The target is an alcohol dehydrogenase from Actinomycetes, possibly a single domain of the enzyme.

Target sequence: MGGNERAPGPDWQILGDHVPGTYAEYVRVPVECVFPKPAALSWAEAASLPLVGLTTYRALFSRAGLRKGESLLVLGAGGGVATMAVRLASGVGCPVWVTSSAAHKIEAARSLGAAGGVSYRDPAWPEAARALSPDGTGFDVVLDPVGTWEGALHAVRPGGRVVVLGSAAAERAELDVRRFYFGQFDLLGTTMGSPADFAALFELIGRFGIAAPPVGKEFPLEDAAAAHRHLESGDGFGKVILRM

The starting binder is a nanobody: QVQLVESGGGLVQAGGSLRLACIASGRTSSITQTAWFRQAPGKEREFVAAIFSNGRGTYYGESVKGRFTISRDNAKNTVYLQMNRLKPEDTAVYFCAAHSVAYASGGNQEFYKFWGQGTQVTVSS

Folding the sequences together gives this model.
């Protein structure tokens, strides 16, 4: 987890990817990765925070520099990053919009603090999103956790920032070079956050009274296959939790 | 819940004009997009026009472009459809529809959760 607000450290690693994961009742981890559970959170809420909270905090604040009053568009609703982004940004005082293929996911995002949403089933969705932005010129920040670059760049305002993480939609994207430099956009990559990001996340949550992402579904640990099938279906909203 | 009530329908001569109104009540602050659809006897429901709650996104069906104008008055929670140069083929029941979600095309009726009961427009030749 070493690194700073702008780049991963030289020996960056992810539990479950480079080192043993946490599908167990007890695990051994580096001491700098251990933080006290906040007393105000349930065990399920606390289990949802480390990866999703770190990733979202780094994307919005460490990389994009989101400030109170700036508008945010989150591409996709219902995932852990998306729901955390809505909570954090709306809690800080940012108008937040989401996209989704499903109207009920947009309505759920509104209950978490989003101002509204746009369906991306229509290929003209970026123009609709831009028209719905507070001044009609696009969003200050677009968070793209799925890798749909072209649409994101059409929804962000001139001089705005797009933060990209994950490649679920595509591993490669085309970029209109002329549109990019005339728009003076920032296109920012990011990964999981640092211990400094996690400390800052907790400070932010405490200062603004921000709730954890919703727990969507819990499975017993022994039923991990059912949990994976649920994730693969794409029908859920909120975090999927394995409980002991 | 949101309730929608249409008004302004009636009989008009070809070439004439009518102005339809859709008045929303209930939890109207959740409305992001309002649309007009129409259905002639024996035909499928057809998209007419849509508008975003902030007034910036307007969309029109091909058969009405240039003749119909959609607009809104947020103080009255009302969406209007100004219909000019009416033709006999514009004869239909006109329905107001609304949703909390924005759709760029505006035209897919399955996206709209709340519907009015409709108002009849008849254009005589």
């Amino acid at each position: 987890m070493g690194g700073n607000e702008r780049a991963p450290g030289p020996d960056w690693q992810i539990l479950g990817d480079h080192v043993p994961g946490t599908y167990a009742e007890y695990v051994r981890v580096p001491v700098e990765c251990v933080f006290p559970k906040p007393a105000a959170l349930s065990w399920a809420e606390a289990a949802s925070l480390p990866l999703v909270g770190l990733t979202t905090y780094r994307a919005l604040f460490s990389r994009a520099g989101l400030r109170k009053g700036e508008s945010l568009l989150v591409l996709g609703a219902g995932g852990g990053v998306a729901t955390m982004a809505v909570r954090l940004a709306s809690g800080v005082g940012c108008p937040v919009w989401v996209t989704s293929s499903a109207a009920h996911k947009i309505e759920a995002a509104r209950s978490l603090g989003a101002a509204g949403g746009v369906s991306y089933r229509d290929p003209a969705w970026p123009e609709a999103a831009r028209a719905l932005s507070p001044d009609g010129t696009g969003f200050d920040v677009v968070l793209d956790p799925v890798g749909t670059w072209e649409g994101a760049l059409h929804a962000v305002r001139p001089g705005g920032r797009v933060v990209v993480l994950g490649s679920a939609a595509a591993e490669r994207a085309e970029l209109d070079v002329r549109r990019f430099y005339f728009g003076q956009f920032d296109l920012l990559g990011t990964t999981m956050g640092s211990p400094a990001d996690f400390a800052a996340l907790f400070e932010l949550i405490g200062r603004f009274g921000i709730a954890a992402p919703p727990v969507g579904k819990e499975f017993p640990l022994e039923d991990a296959a059912a949990a994976h099938r649920h994730l693969e279906s794409g029908d859920g909203f909120g975090k999927v939790i394995l409980r002991m | 819940q949101v309730q929608l009530v249409e008004s302004g329908g009636g009989l008009v001569q070809a070439g004439g004009s009518l102005r339809l109104a859709c008045i929303a009540s209930g939890r109207t602050s959740s409305i992001t997009q309002t649309a007009w659809f129409r259905q002639a006897p024996g035909k499928e429901r057809e998209f007419v026009a849509a508008i975003f709650s902030n007034g910036r996104g307007t969309y029109y069906g091909e058969s009405v472009k240039g003749r119909f104008t959609i607009s809104r008055d947020n103080a009255k929670n009302t969406v209007y459809l100004q219909m000019n140069r009416l033709k006999p083929e514009d004869t239909a029941v006109y329905f107001c529809a609304a949703h909390s979600v924005a759709y760029a095309s505006g035209g897919n009726q399955e996206f709209y959760k709340f519907w009015g009961q409709g108002t009849q427009v008849t254009v005589s030749s």

Numbering runs sequentially along each chain, not by an antibody scheme. The target site centres on a strand, Gly117 to Ser119, flanked by helical residues from Ala103 to Arg110 and from Trp125 to Leu132, with loops carrying Asp122 and Asp135. The binder's CDR3 lies along the strand, while its CDR2 meets the second helix. All structures and binding outcomes here come from computational prediction, not measurement.

Round 1 puts tyrosine in place of binder Ala104, and predicted binding goes down sharply. The alanine rests against target Asp122 and Ala124, whereas the variant has no reliable placement. A phenol ring may be too large for a spot so close to the target loop.

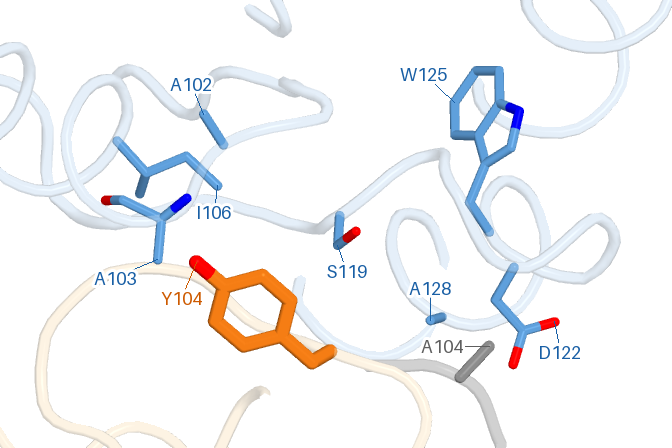
Tyrosine (orange) in place of Ala104 (gray), overlaid on the earlier pose, with target residues including Ser119, Asp122 and Trp125 in blue. Throughout, dashed lines are the polar contacts of just the one model drawn; the description keeps to bonds found in a majority of the models.

In round 2, the model suggests that lysine in place of binder Tyr103 greatly diminishes binding. The tyrosine lies against target Ser119, and with lysine the docking becomes uncertain. A flexible, charged chain is plausibly a poor substitute for a flat ring over the strand.

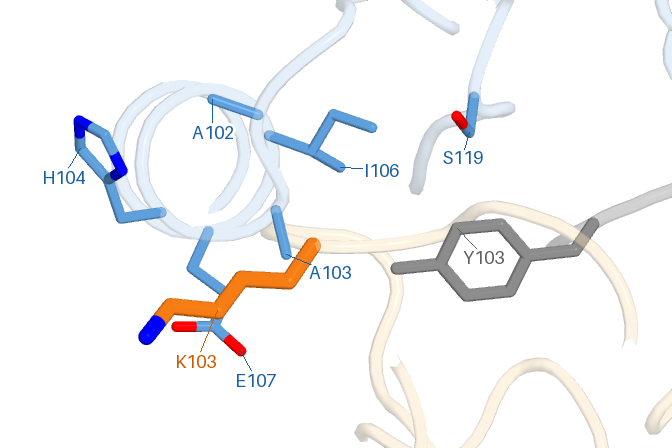
Lysine in place of Tyr103, overlaid on the earlier pose, with target Ala103, Glu107 and Ser119.

With valine in place of binder Phe52 in round 3, modelled binding is severely impaired. The phenylalanine covers target Ala128, Ala131 and Leu132, a nonpolar helix face. The variant cannot be placed with confidence, perhaps because valine, though hydrophobic, is too short to span that patch.

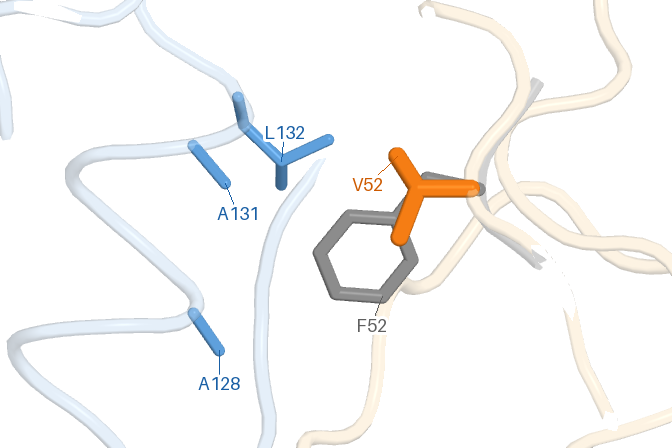
Valine in place of Phe52, with target Ala128, Ala131 and Leu132.

With isoleucine in place of binder Tyr103 in round 4, binding is expected to be much reduced. No dependable arrangement replaces the ring's contact with target Ser119. Since both a charged and a nonpolar side chain fare badly, tyrosine's shape or hydroxyl may be what matters.

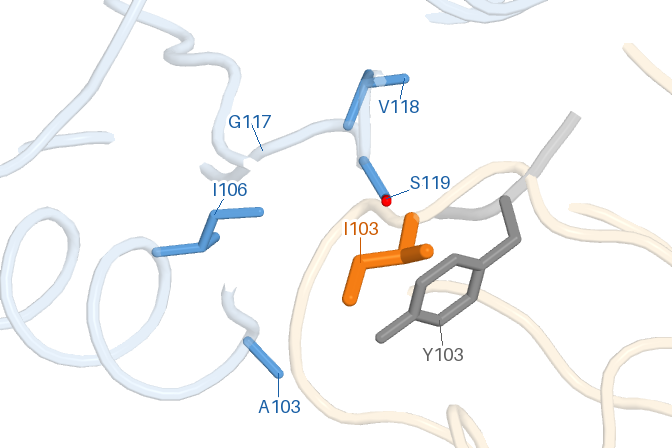
Isoleucine in place of Tyr103, overlaid on the earlier pose, with target Ile106, Val118 and Ser119.

The round 5 variant, with tyrosine in place of binder Ser105, is predicted to bind far worse. The serine hydrogen-bonds to target Asp122 through both backbone and side chain, while the variant's contacts are unresolved. Tyrosine keeps a hydroxyl but probably holds it too far out to reproduce that geometry.

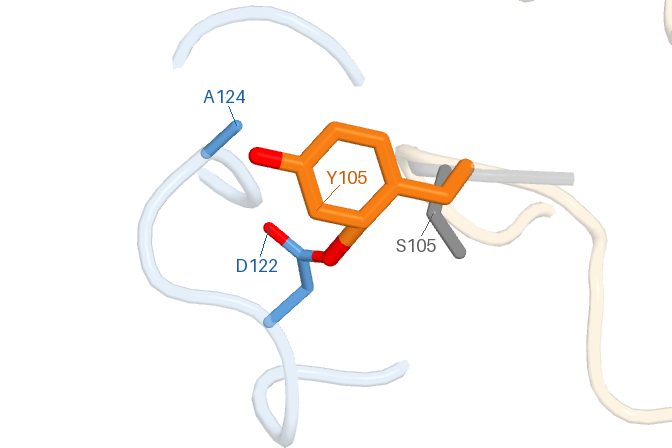
Tyrosine in place of Ser105, with target Asp122 and Ala124.

Round 6 tries tyrosine in place of binder Phe111, and computed affinity rises above that of the starting design. Neither residue at this CDR3 position keeps a steady contact with the target, so the contacts do not explain the gain from the added hydroxyl. The replacement is carried forward, and this variant becomes the current lead.

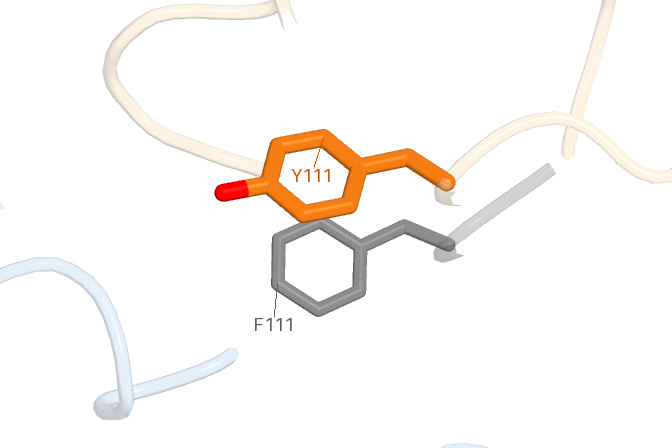
Tyrosine in place of Phe111, with no target residue near enough to draw.

When round 7 puts tyrosine in place of binder Phe52, predicted binding drops far below that of the current lead. The fit against target Ala128, Ala131 and Leu132 gives way to an uncertain pose. Only a hydroxyl is added, which suggests that this patch lacks either room for it or a partner to offset its burial.

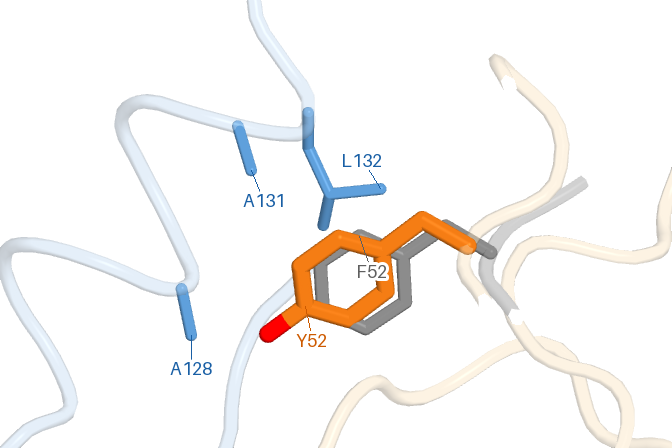
Tyrosine in place of Phe52, with target Ala128, Ala131 and Leu132.

According to the model, asparagine in place of binder Phe52 in round 8 greatly weakens binding. No trustworthy pose emerges, and a small polar amide seems ill suited to the nonpolar helix face. Taken with valine and tyrosine, this points to a need for both the size and the nonpolar character of phenylalanine.

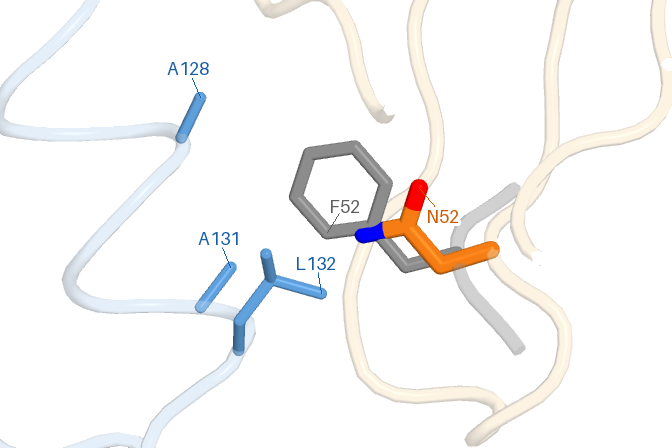
Asparagine in place of Phe52, with target Ala128, Ala131 and Leu132.

In round 9, with tyrosine in place of binder Ala102, computed binding is badly impaired. In the current lead, the alanine forms backbone-to-backbone hydrogen bonds with target Gly117 and Ser119 and touches Val118. The variant has no settled placement, possibly because a large ring pushes the paired backbones apart.

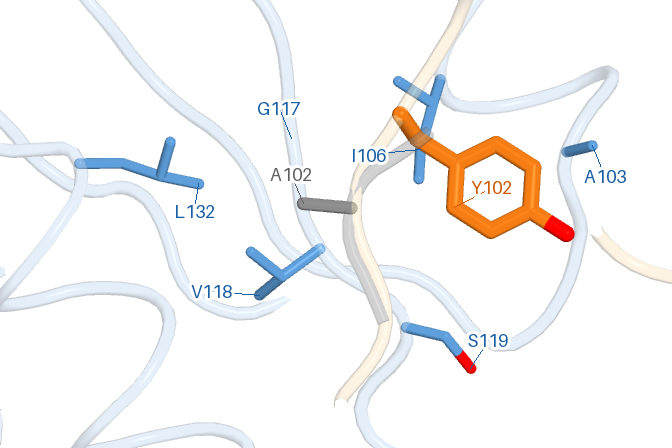
Tyrosine in place of Ala102, with target Gly117, Val118, Ser119 and Leu132.

With leucine in place of binder Ala102 in round 11's company of side chains still untried, round 10 instead has aspartate in place of binder Ser100 as its only replacement, and predicted binding is greatly reduced. The serine hydrogen-bonds to target Glu107, while the variant cannot be docked reliably. Aspartate would swap a hydrogen-bond donor for a negative charge beside the glutamate, so repulsion is a likely cause.

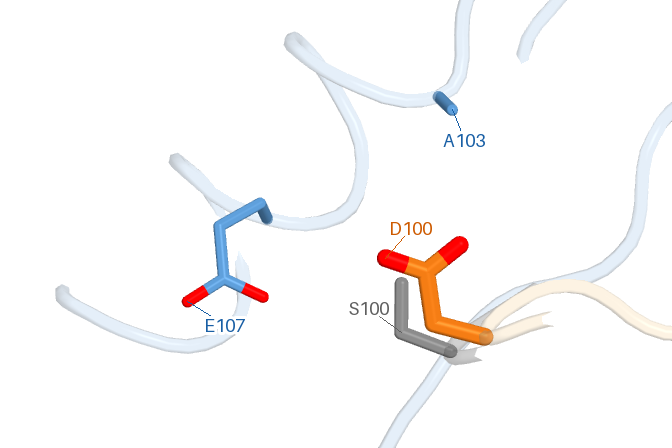
Aspartate in place of Ser100, with target Ala103 and Glu107.

The round 11 variant, with leucine in place of binder Ala102, binds far worse in the model. The pairing with target Gly117 and Ser119 is no longer confidently predicted. Aliphatic leucine fares like aromatic tyrosine, which suggests that bulk is the shared problem.

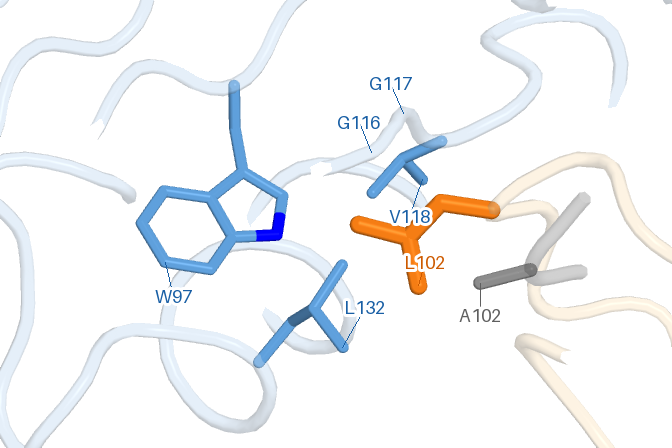
Leucine in place of Ala102, overlaid on the earlier pose, with target Trp97, Gly117, Val118 and Leu132.

Round 12 tries glutamine in place of binder Val101, and expected affinity sinks far below that of the current lead. The valine nestles against target Ala103, Ile106 and Ser119, but the variant's position is uncertain. This mostly nonpolar spot probably suits a compact hydrophobic group better than a longer polar one.

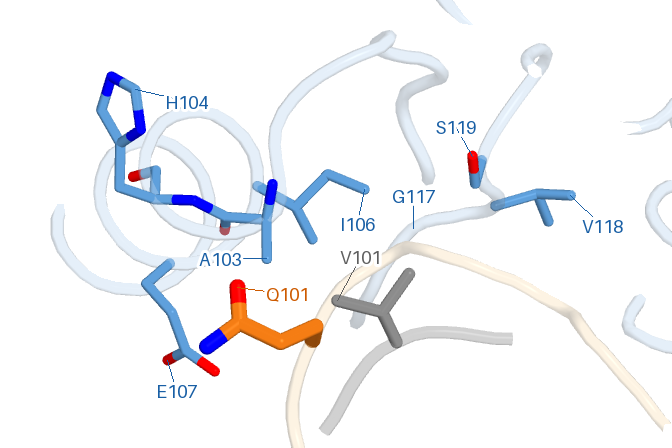
Glutamine in place of Val101, overlaid on the earlier pose, with target Ala103, Ile106 and Ser119.

When round 13 puts tryptophan in place of binder Ser30, predicted binding goes up. The serine, in CDR1, only grazes target Arg110, whereas the tryptophan hydrogen-bonds to it through the backbone. Elsewhere, binder Arg56 gains a hydrogen bond to the backbone of target Ser133, and the backbone of binder Ser100 gains one to target Arg110. Binder Thr32 loses its contact with target Leu132. None of the new bonds involves the indole ring, so the benefit may come from a shift in how the loops sit. Trp30 joins Tyr111 in the current lead.

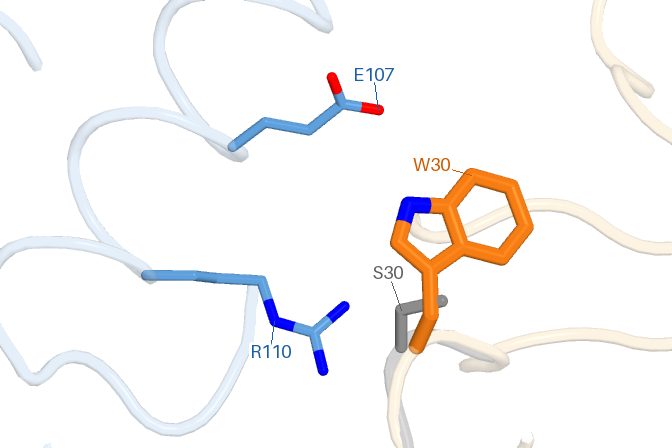
Tryptophan in place of Ser30, with target Glu107 and Arg110.

In round 14, the model indicates that serine in place of binder His99 enhances binding. The histidine only brushes target Ala103 and Glu107, and the serine makes no lasting target contact. A smaller residue might let CDR3 settle more easily, though the contacts do not establish a reason. Ser99 is kept in the current lead.

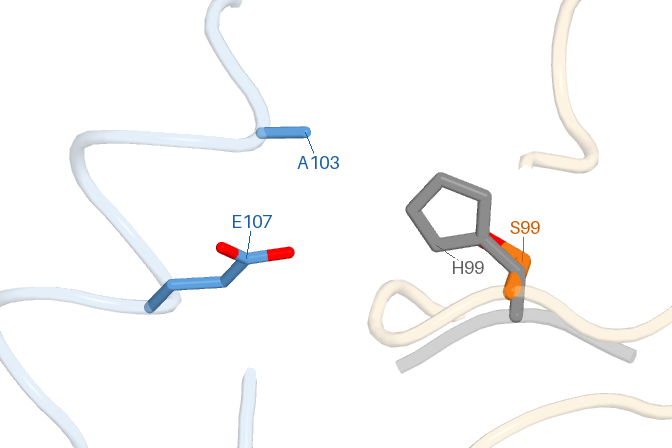
Serine in place of His99, with target Ala103 and Glu107.

With aspartate in place of binder Ala104 in round 15, modelled binding is impaired. The aspartate keeps alanine's contacts with target Asp122 and Ala124 and adds a hydrogen bond to the Ala124 backbone, but it brings its negative charge close to Asp122. Binder Tyr111 gains a hydrogen bond to target Asp122, while binder Arg56 loses its bond to target Ser133. The repulsion and the lost bond apparently outweigh the additions, and the current lead keeps its alanine.

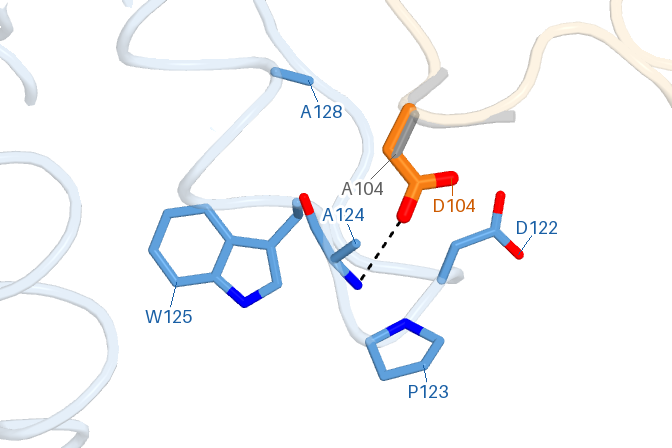
Aspartate in place of Ala104, with target Asp122, Pro123 and Ala124.

The best design overall carries tryptophan in place of Ser30, serine in place of His99 and tyrosine in place of Phe111. It is predicted to bind far better than the start, with a confidently modelled interface.

Final sequence: QVQLVESGGGLVQAGGSLRLACIASGRTSWITQTAWFRQAPGKEREFVAAIFSNGRGTYYGESVKGRFTISRDNAKNTVYLQMNRLKPEDTAVYFCAASSVAYASGGNQEYYKFWGQGTQVTVSS

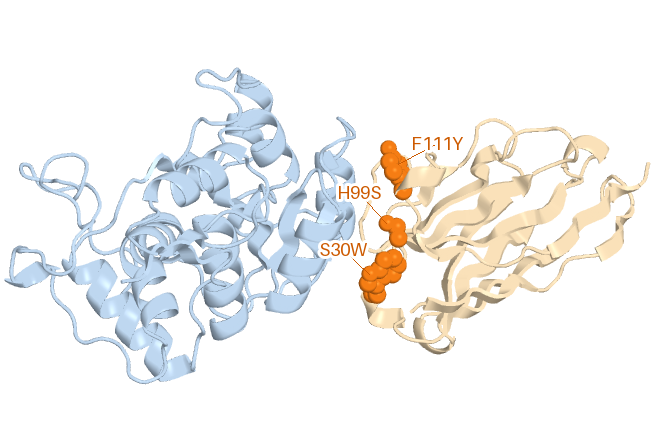
The whole final complex, with the target pale blue, the binder pale orange and the side chains that differ from the start as orange spheres.

Against this target, the predictions favor a binder whose CDR3 fits closely along the exposed strand. Binder Ala102 pairs with the backbone of target Gly117 and Ser119 and is best left small. Around it, the preferred binder residues are a hydrogen-bond donor at position 100 for target Glu107, a compact hydrophobic residue at 101 for target Ala103 and Ile106, tyrosine at 103 over target Ser119, and a small uncharged residue at 104 beside target Asp122. Serine is also favored over tyrosine at binder position 105, although its bonds to target Asp122 are not among the final contacts.

In CDR2, the predictions favor Phe52 on the target's nonpolar helix face, with binder Asn54 and Arg56 bonding to the nearby target backbone. In CDR1, binder Ser29, Trp30 and Thr32 all hydrogen-bond to target Arg110 in the final model. The predicted gains arise at positions that begin with little or no target contact. The changes to avoid are extra bulk at binder positions 102, 104 and 105, negative charge beside target Glu107 or Asp122, a longer polar residue at binder position 101, and smaller or more polar substitutes for binder Phe52.